A binder for this bacterial HMA domain-containing protein faces a surface with little to grip. The site includes a helix rich in alanine and glycine, a neighbouring strand and a few charged side chains. The chemical problem is to cover the low, nonpolar patches closely while accommodating the polar groups around them.

Target sequence: MIQVKTSAKCAGCVAKIAEQLHTFLTPEQWSIDLSSPDKLLTVKADVPAEKVVEAVRAAGFKAELL

Starting nanobody (VHH) sequence: DVQLVESGGGLVQPGGSLRLSCAASESISRIDLMAWYRQGPGEQRELVAVILRNGATDYADSVKGRFTISRDNAKNMVYLLMSNLRPEDTAVYYCNRISGGPWGQGTQVTVSS

Co-folded model of the target and the binder:
């Protein structure tokens, strides 16, 4: 399980991140908890954690692997 | 896998309103995000509106103030209320999880006098 702290704060932010993630993940393999202060992205897939971080940054947001 | 079926399209006059429906085959309460896309003649599919599990929404600039996305988790439905429709809103509308595919059949909206 991969967890990434993100700077996402809105539905549009999540949609942009989703577009990047969906090049290598299915919608069932991830979620973002906007109710938390960390806006935590959780990924349940056998992929490199760096690829997840890169996807968030490519969408235009900060990412910190936990 | 969740199947999504669009309905509610039709022929409407400029300035008119329609409500599109998206029926999901499974509970949508766990699906983090649902979206409406549209594809006009000869155009690429574009994101129109998005709604998250917590109810947060966002819209394409071209539809802001005219369209409202909503979800009813108890009925496994996502809706798009379209108001003040214009000819440029003519398109096939799709609901999707921003998955890039597979796409449903969509529902045709035609805005013409």
């Amino acid at each position: 399980m991969i967890q990434v702290k993100t700077s996402a704060k809105c539905a549009g932010c999540v949609a942009k991140i989703a577009e990047q993630l969906h090049t290598f993940l299915t919608p069932e393999q991830w979620s973002i908890d906007l109710s938390s202060p960390d806006k935590l992205l959780t990924v349940k897939a056998d992929v490199p954690a760096e690829k997840v971080v890169e996807a968030v940054r490519a969408a235009g947001f900060k990412a910190e692997l936990l | 896998d969740v199947q999504l079926v669009e309905s509610g399209g039709g022929l409407v006059q400029p300035g008119g309103s329609l409500r599109l429906s998206c029926a999901a085959s499974e509970s949508i309460s766990r699906i983090d995000l649902m979206a409406w896309y549209r594809q006009g003649p000869g155009e690429q599919r574009e994101l129109v509106a998005v709604i998250l599990r917590n109810g947060a929404t966002d819209y394409a600039d071209s539809v802001k103030g005219r369209f409202t996305i909503s979800r009813d988790n108890a009925k496994n439905m996502v809706y798009l209320l379209m108001s003040n429709l214009r000819p440029e809103d003519t398109a096939v509308y799709y609901c999707n999880r921003i998955s890039g595919g597979p796409w449903g059949q969509g529902t045709q909206v035609t805005v013409s006098s």

Residues are numbered sequentially along each chain, without an antibody numbering scheme. All structures and effects on binding here are computed predictions, not measurements. Each mutant is built from and compared with the reference, the best design so far.

## Mutant 1: Asp32Trp

Asp32Trp, in CDR1, is predicted to be beneficial. The aspartate lies against target Ser31 and hydrogen-bonds to the backbone of target Ile32. Tryptophan keeps the Ser31 contact but gives up the bond, while binder Leu33 loses target Val14 and Ala15, and binder Leu52 loses target Leu34. These losses do not explain the gain, though they suggest the hydrogen bond is dispensable. This mutant becomes the reference.

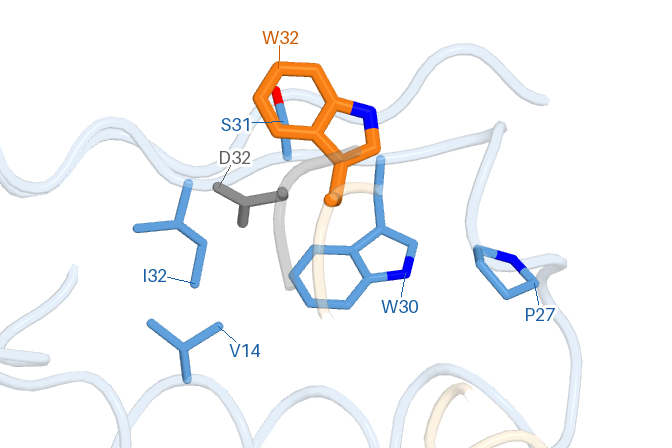
Asp32Trp beside target Val14, Trp30, Ser31 and Ile32, with the old side chain in gray, the new one in orange and target residues in blue. Here and below, any dashes link polar atoms that lie close in one sampled model; only those that persist from model to model count as bonds in the text.

## Mutant 2: Thr57Ile and Ile98Phe

Together, Thr57Ile in CDR2 and Ile98Phe in CDR3 come out far behind in the prediction. In the reference, Thr57 only grazes target Ala11, whereas Ile98 rests on target Ala15, Ala18 and Glu19 and makes a backbone hydrogen bond to His22. The mutant cannot be placed reliably on the target. A phenyl ring may be too bulky against this helix, but either substitution could be responsible.

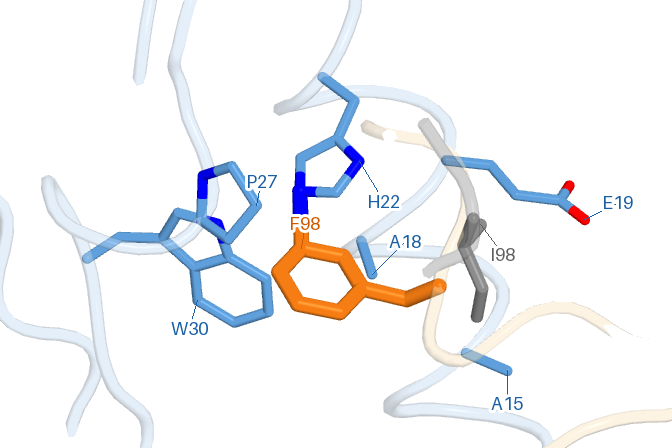
Ile98Phe with target Ala15, Ala18, Glu19 and His22.

## Mutant 3: Leu33Ile, Val50Ile and Ile98Val

Combining Leu33Ile (CDR1), Val50Ile (CDR2) and Ile98Val (CDR3) is expected to hurt. Leu33 normally meets target Trp30, Val50 covers target Ala11 and Ala15, and Ile98 lies further along that helix. The mutant's binding position is uncertain. All the new side chains remain aliphatic, so shape may matter here as well as hydrophobicity, though their effects cannot be separated.

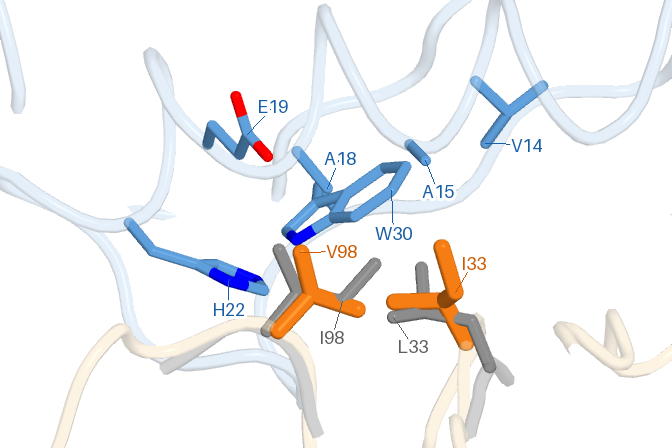
Ile98Val and Leu33Ile with target Val14, Ala15, Ala18 and Trp30.

## Mutant 4: Leu52Phe

Leu52Phe, in CDR2, is predicted to destabilize the complex severely. Leucine sits against target Ala11 and Val14, and with phenylalanine no dependable arrangement emerges. The likely reason is that a broad, rigid ring cannot fit where the smaller branched side chain meets the helix.

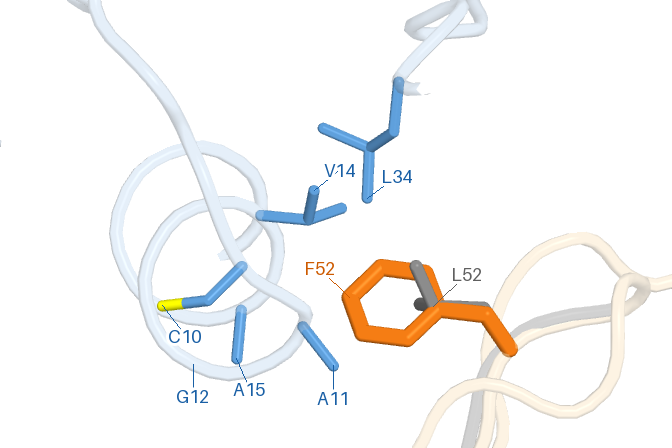
Leu52Phe, laid onto the earlier design's pose, near target Ala11, Val14 and Leu34.

## Mutant 5: Trp32Met and Ala56Met

With Trp32Met in CDR1 and Ala56Met in CDR2, the design comes out ahead in the prediction. Where tryptophan touches only target Ser31, Met32 also reaches target Val14, Trp30 and Ile32. Ala56 hardly reaches target Ala11, but Met56 settles against it and against target Cys10 and Leu34. Binder Ile31 also gains contact with target Pro27 and Glu28.

Flexible, nonpolar methionine plausibly suits both places because it can bend to follow a shallow surface. Neither substitution can claim the gain alone, and both pass into the new reference.

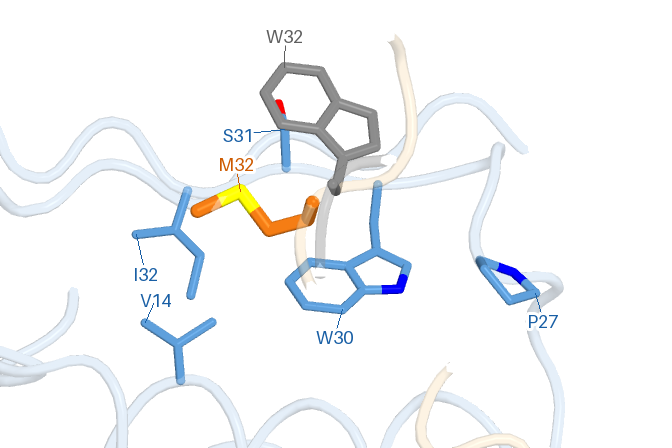
Trp32Met with target Val14, Trp30, Ser31 and Ile32.

## Mutant 6: Thr57Phe, Asp58Met and Arg97Ile

Thr57Phe and Asp58Met in CDR2, joined by Arg97Ile in CDR3, are predicted to be strongly deleterious. Phe57, like threonine, merely brushes target Ala11. Asp58 contacts target Ala11 and Gly12 and hydrogen-bonds to the Gly12 backbone, while Met58 retains only packing on Gly12. Ile97 stays on target Pro27 but cannot form arginine's salt bridge to Glu28, and binder Ile31 slips off Pro27. The penalty could come from any of these changes or their combination.

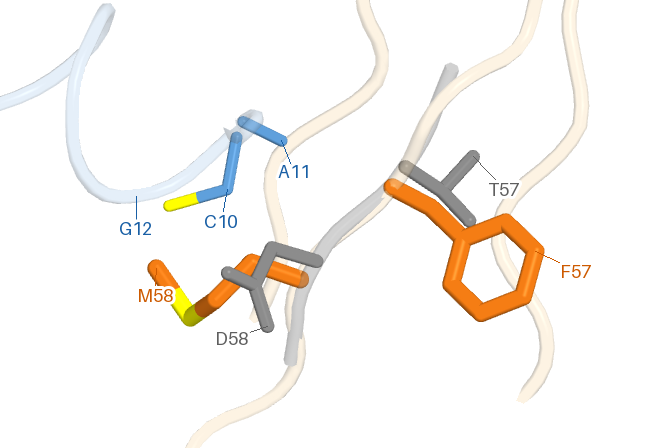
Asp58Met and Thr57Phe near target Cys10, Ala11 and Gly12.

## Mutant 7: Asp58Met

On its own, Asp58Met is predicted to be neutral. Methionine keeps the contacts with target Ala11 and Gly12 but drops the hydrogen bond, and binder Leu33 leaves target Trp30. The bond may contribute little, or nonpolar packing may compensate for it. The reference stays the same.

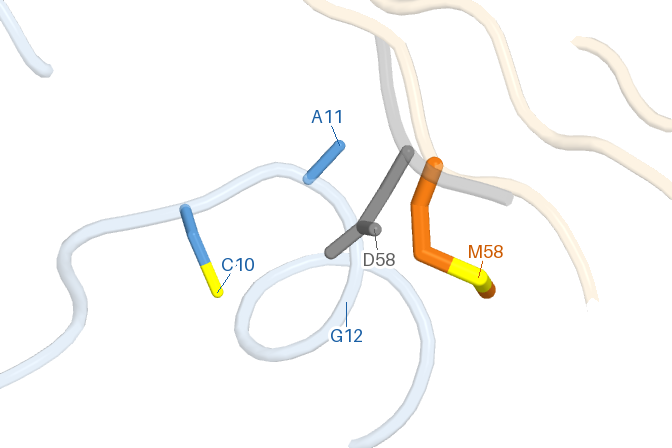
Asp58Met with target Cys10, Ala11 and Gly12.

## Mutant 8: Arg97Val

Arg97Val comes out behind in the prediction. Valine still touches target Pro27, but the salt bridge to Glu28 is gone. A short side chain probably offers too little in exchange for arginine's reach and charge.

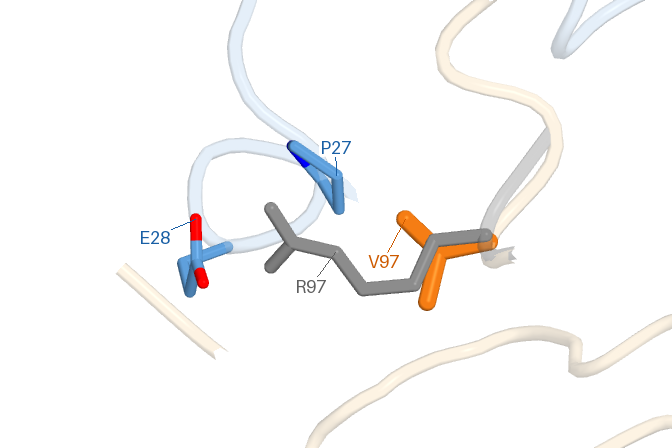
Arg97Val beside target Pro27 and Glu28.

## Mutant 9: Arg53Lys, Asp58Met and Arg97Ile

Arg53Lys in CDR2, together with Asp58Met and Arg97Ile, is expected to hurt. Lys53, like arginine, only skims target Ser31, and Met58 again packs without a hydrogen bond. Ile97 keeps target Pro27 and trades the salt bridge for a backbone hydrogen bond to target His22. Binder Ile31 loses target Glu28, and binder Glu26 comes near that same acid. Unfavorable electrostatics around Glu28 may contribute, but this mutant does not isolate a cause.

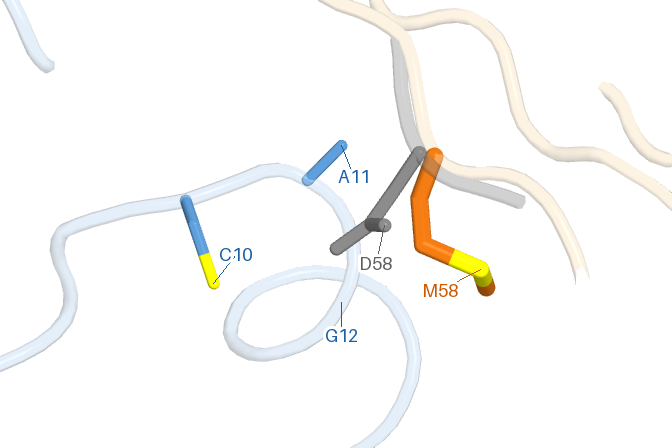
Asp58Met near target Cys10, Ala11 and Gly12.

## Mutant 10: Ile31Leu

Ile31Leu, in CDR1, leaves the prediction essentially unchanged. Leucine contacts target Pro27 and Glu28 just as isoleucine does, although binder Leu33 loses target Trp30. This spot seems to accept either branching pattern, and Ile31 is retained.

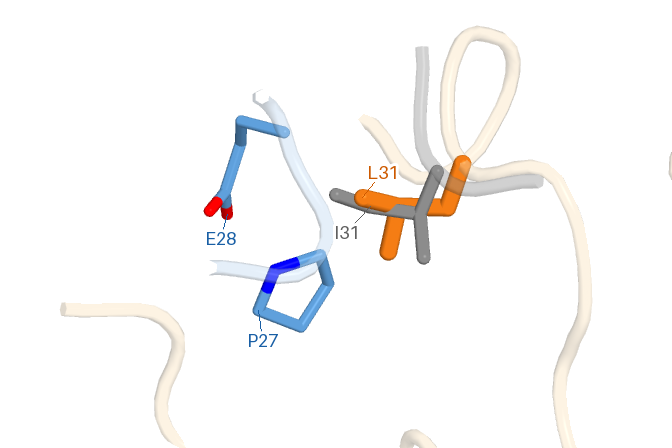
Ile31Leu beside target Pro27 and Glu28.

## Mutant 11: Arg30Lys, Leu52Phe and Arg53Lys

Arg30Lys in CDR1, with Leu52Phe and Arg53Lys in CDR2, falls far behind in the prediction. Arg30 has no consistent target contact and Arg53 scarcely meets target Ser31, whereas Leu52 packs against target Ala11 and Val14. The mutant finds no convincing placement. Both lysines preserve charge, and Leu52Phe alone gives a similar result, so the ring is the likeliest cause.

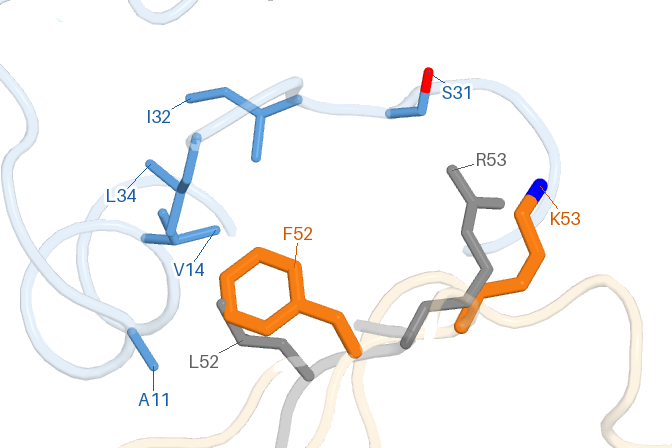
Leu52Phe and Arg53Lys near target Ala11, Val14, Ser31 and Leu34.

## Mutant 12: Arg97Ile

By itself, Arg97Ile is predicted to destabilize the complex markedly. The salt bridge to target Glu28 disappears, isoleucine makes only glancing contact with target His22 and Pro27, and binder Ile31 loses Glu28. In this setting, arginine's interactions appear to be surrendered with almost nothing in return.

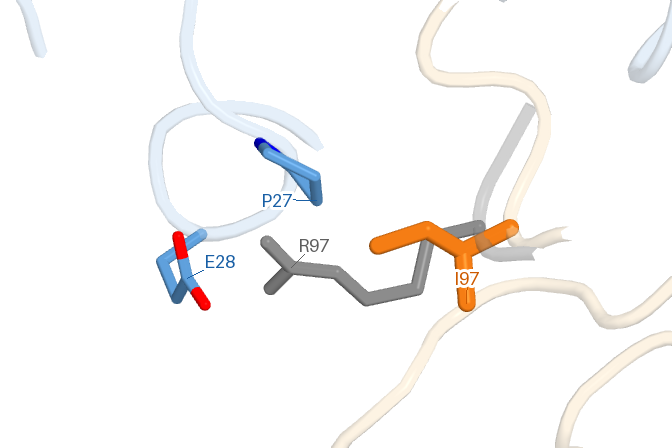
Arg97Ile beside target Pro27 and Glu28.

## Mutant 13: Asn54Asp

Asn54Asp, in CDR2, is expected to make little difference. Asparagine sits at the very edge of target Leu34, and aspartate has no persistent contact. The added charge is presumably tolerated because it lies at the rim of the interface. It is not carried forward.

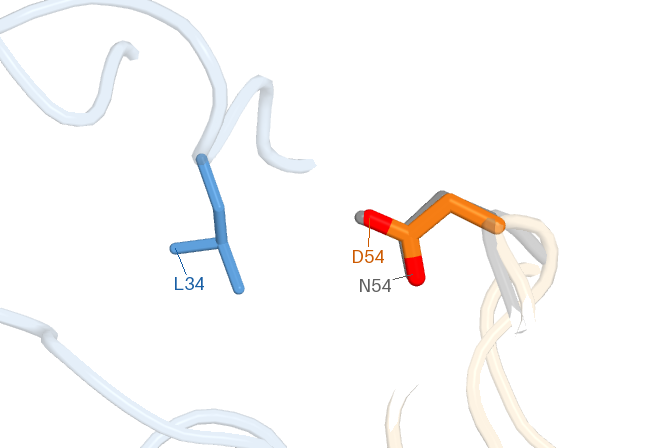
Asn54Asp near target Leu34.

## Mutant 14: Arg97Phe

Arg97Phe comes out level with the reference in the prediction. Phenylalanine loses the salt bridge to target Glu28, but packs against Pro27 and gains a backbone hydrogen bond to target His22. A positive charge therefore seems replaceable when the residue is well seated. The reference keeps Arg97.

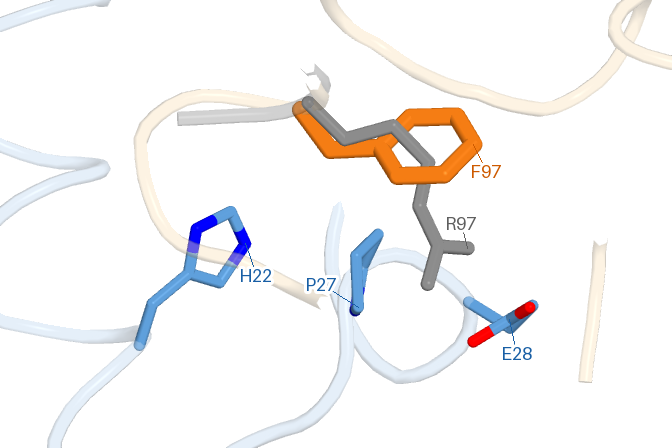
Arg97Phe with target His22, Pro27 and Glu28.

## Mutant 15: Ile31Leu and Asp58Met

Pairing Ile31Leu with Asp58Met is predicted to be neutral, like each alone. Leu31 holds target Pro27 and Glu28, and Met58 covers target Ala11 and Gly12 without the hydrogen bond. Target Leu34 passes from binder Met56 to Met32, and binder Leu33 loses target Trp30. The rearrangement brings no evident advantage, and the reference stands.

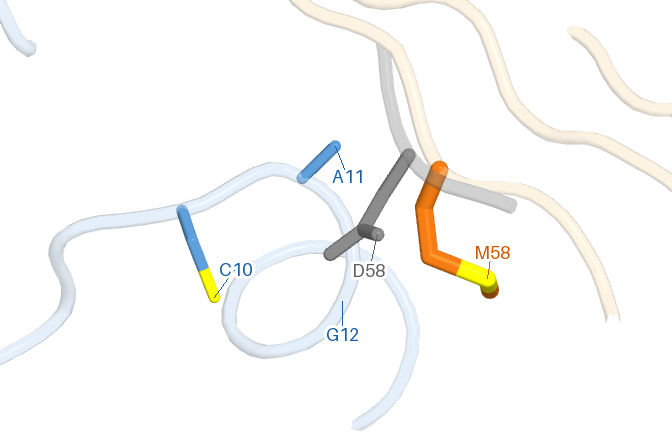
Asp58Met alongside target Cys10, Ala11 and Gly12.

## Mutant 16: Thr57Phe, Arg97Ile and Gly101Ser

Thr57Phe and Arg97Ile, with Gly101Ser in CDR3, are predicted to stabilize the complex substantially. Phe57 remains marginal at target Ala11, and position 101 has no stable target contact before or after. Ile97 exchanges the salt bridge for a backbone hydrogen bond to target His22 while staying on Pro27. Binder Met32 gains target Leu34, but binder Asp58 loses target Ala11 and its bond to Gly12, binder Ile98 loses target Ala15, and binder Glu26 approaches the like-charged target Glu28.

The contacts do not account for so large a gain, and the His22 bond also appears in mutant 9, which falls behind. Mutant 6 shares Phe57 and Ile97 but has Met58 and Gly101. Serine might restrict the CDR3 backbone helpfully, though it is never tested alone. All three substitutions are carried forward.

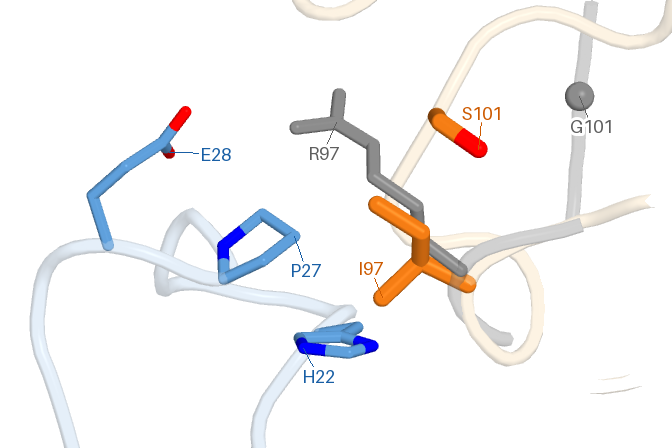
Arg97Ile and Gly101Ser with target His22, Pro27 and Glu28.

## What this target asks of a binder

Mutant 16 is the best design overall, far ahead of the start in the prediction and with a confidently modelled interface. It carries Asp32Met, Ala56Met, Thr57Phe, Arg97Ile and Gly101Ser.

Final sequence: DVQLVESGGGLVQPGGSLRLSCAASESISRIMLMAWYRQGPGEQRELVAVILRNGMFDYADSVKGRFTISRDNAKNMVYLLMSNLRPEDTAVYYCNIISGSPWGQGTQVTVSS

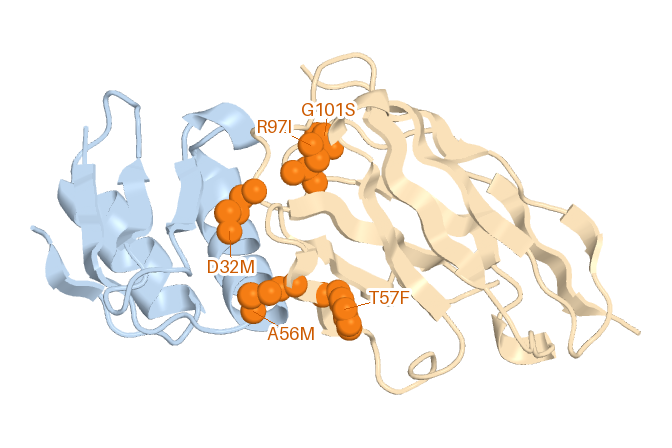
The whole final complex, with the target in pale blue, the binder in pale orange and side chains that differ from the start as orange spheres.

The predictions favor a largely aliphatic binding surface. Binder Leu33, Val50, Leu52 and Ile98 cover the target helix from Ala11 to Glu19, and Ile98 also hydrogen-bonds through its backbone to target His22. Flexible methionines are favored as a pair, with binder Met32 spanning target Val14, the Trp30 to Ile32 strand and Leu34, and binder Met56 meeting target Cys10. Binder position 31 accepts isoleucine or leucine against target Pro27 and Glu28, while positions 54 and 58 tolerate the changes in charge tried there.

Binder position 97, beside target Pro27, depends on context. Arginine and phenylalanine fare about equally, valine is disfavored, and isoleucine comes out ahead only alongside both Phe57 and Ser101, so that trio is best kept together. The predictions argue against phenylalanine at position 52 and, less certainly, against reshaping the side chains at 33, 50 and 98 that lie on the target helix.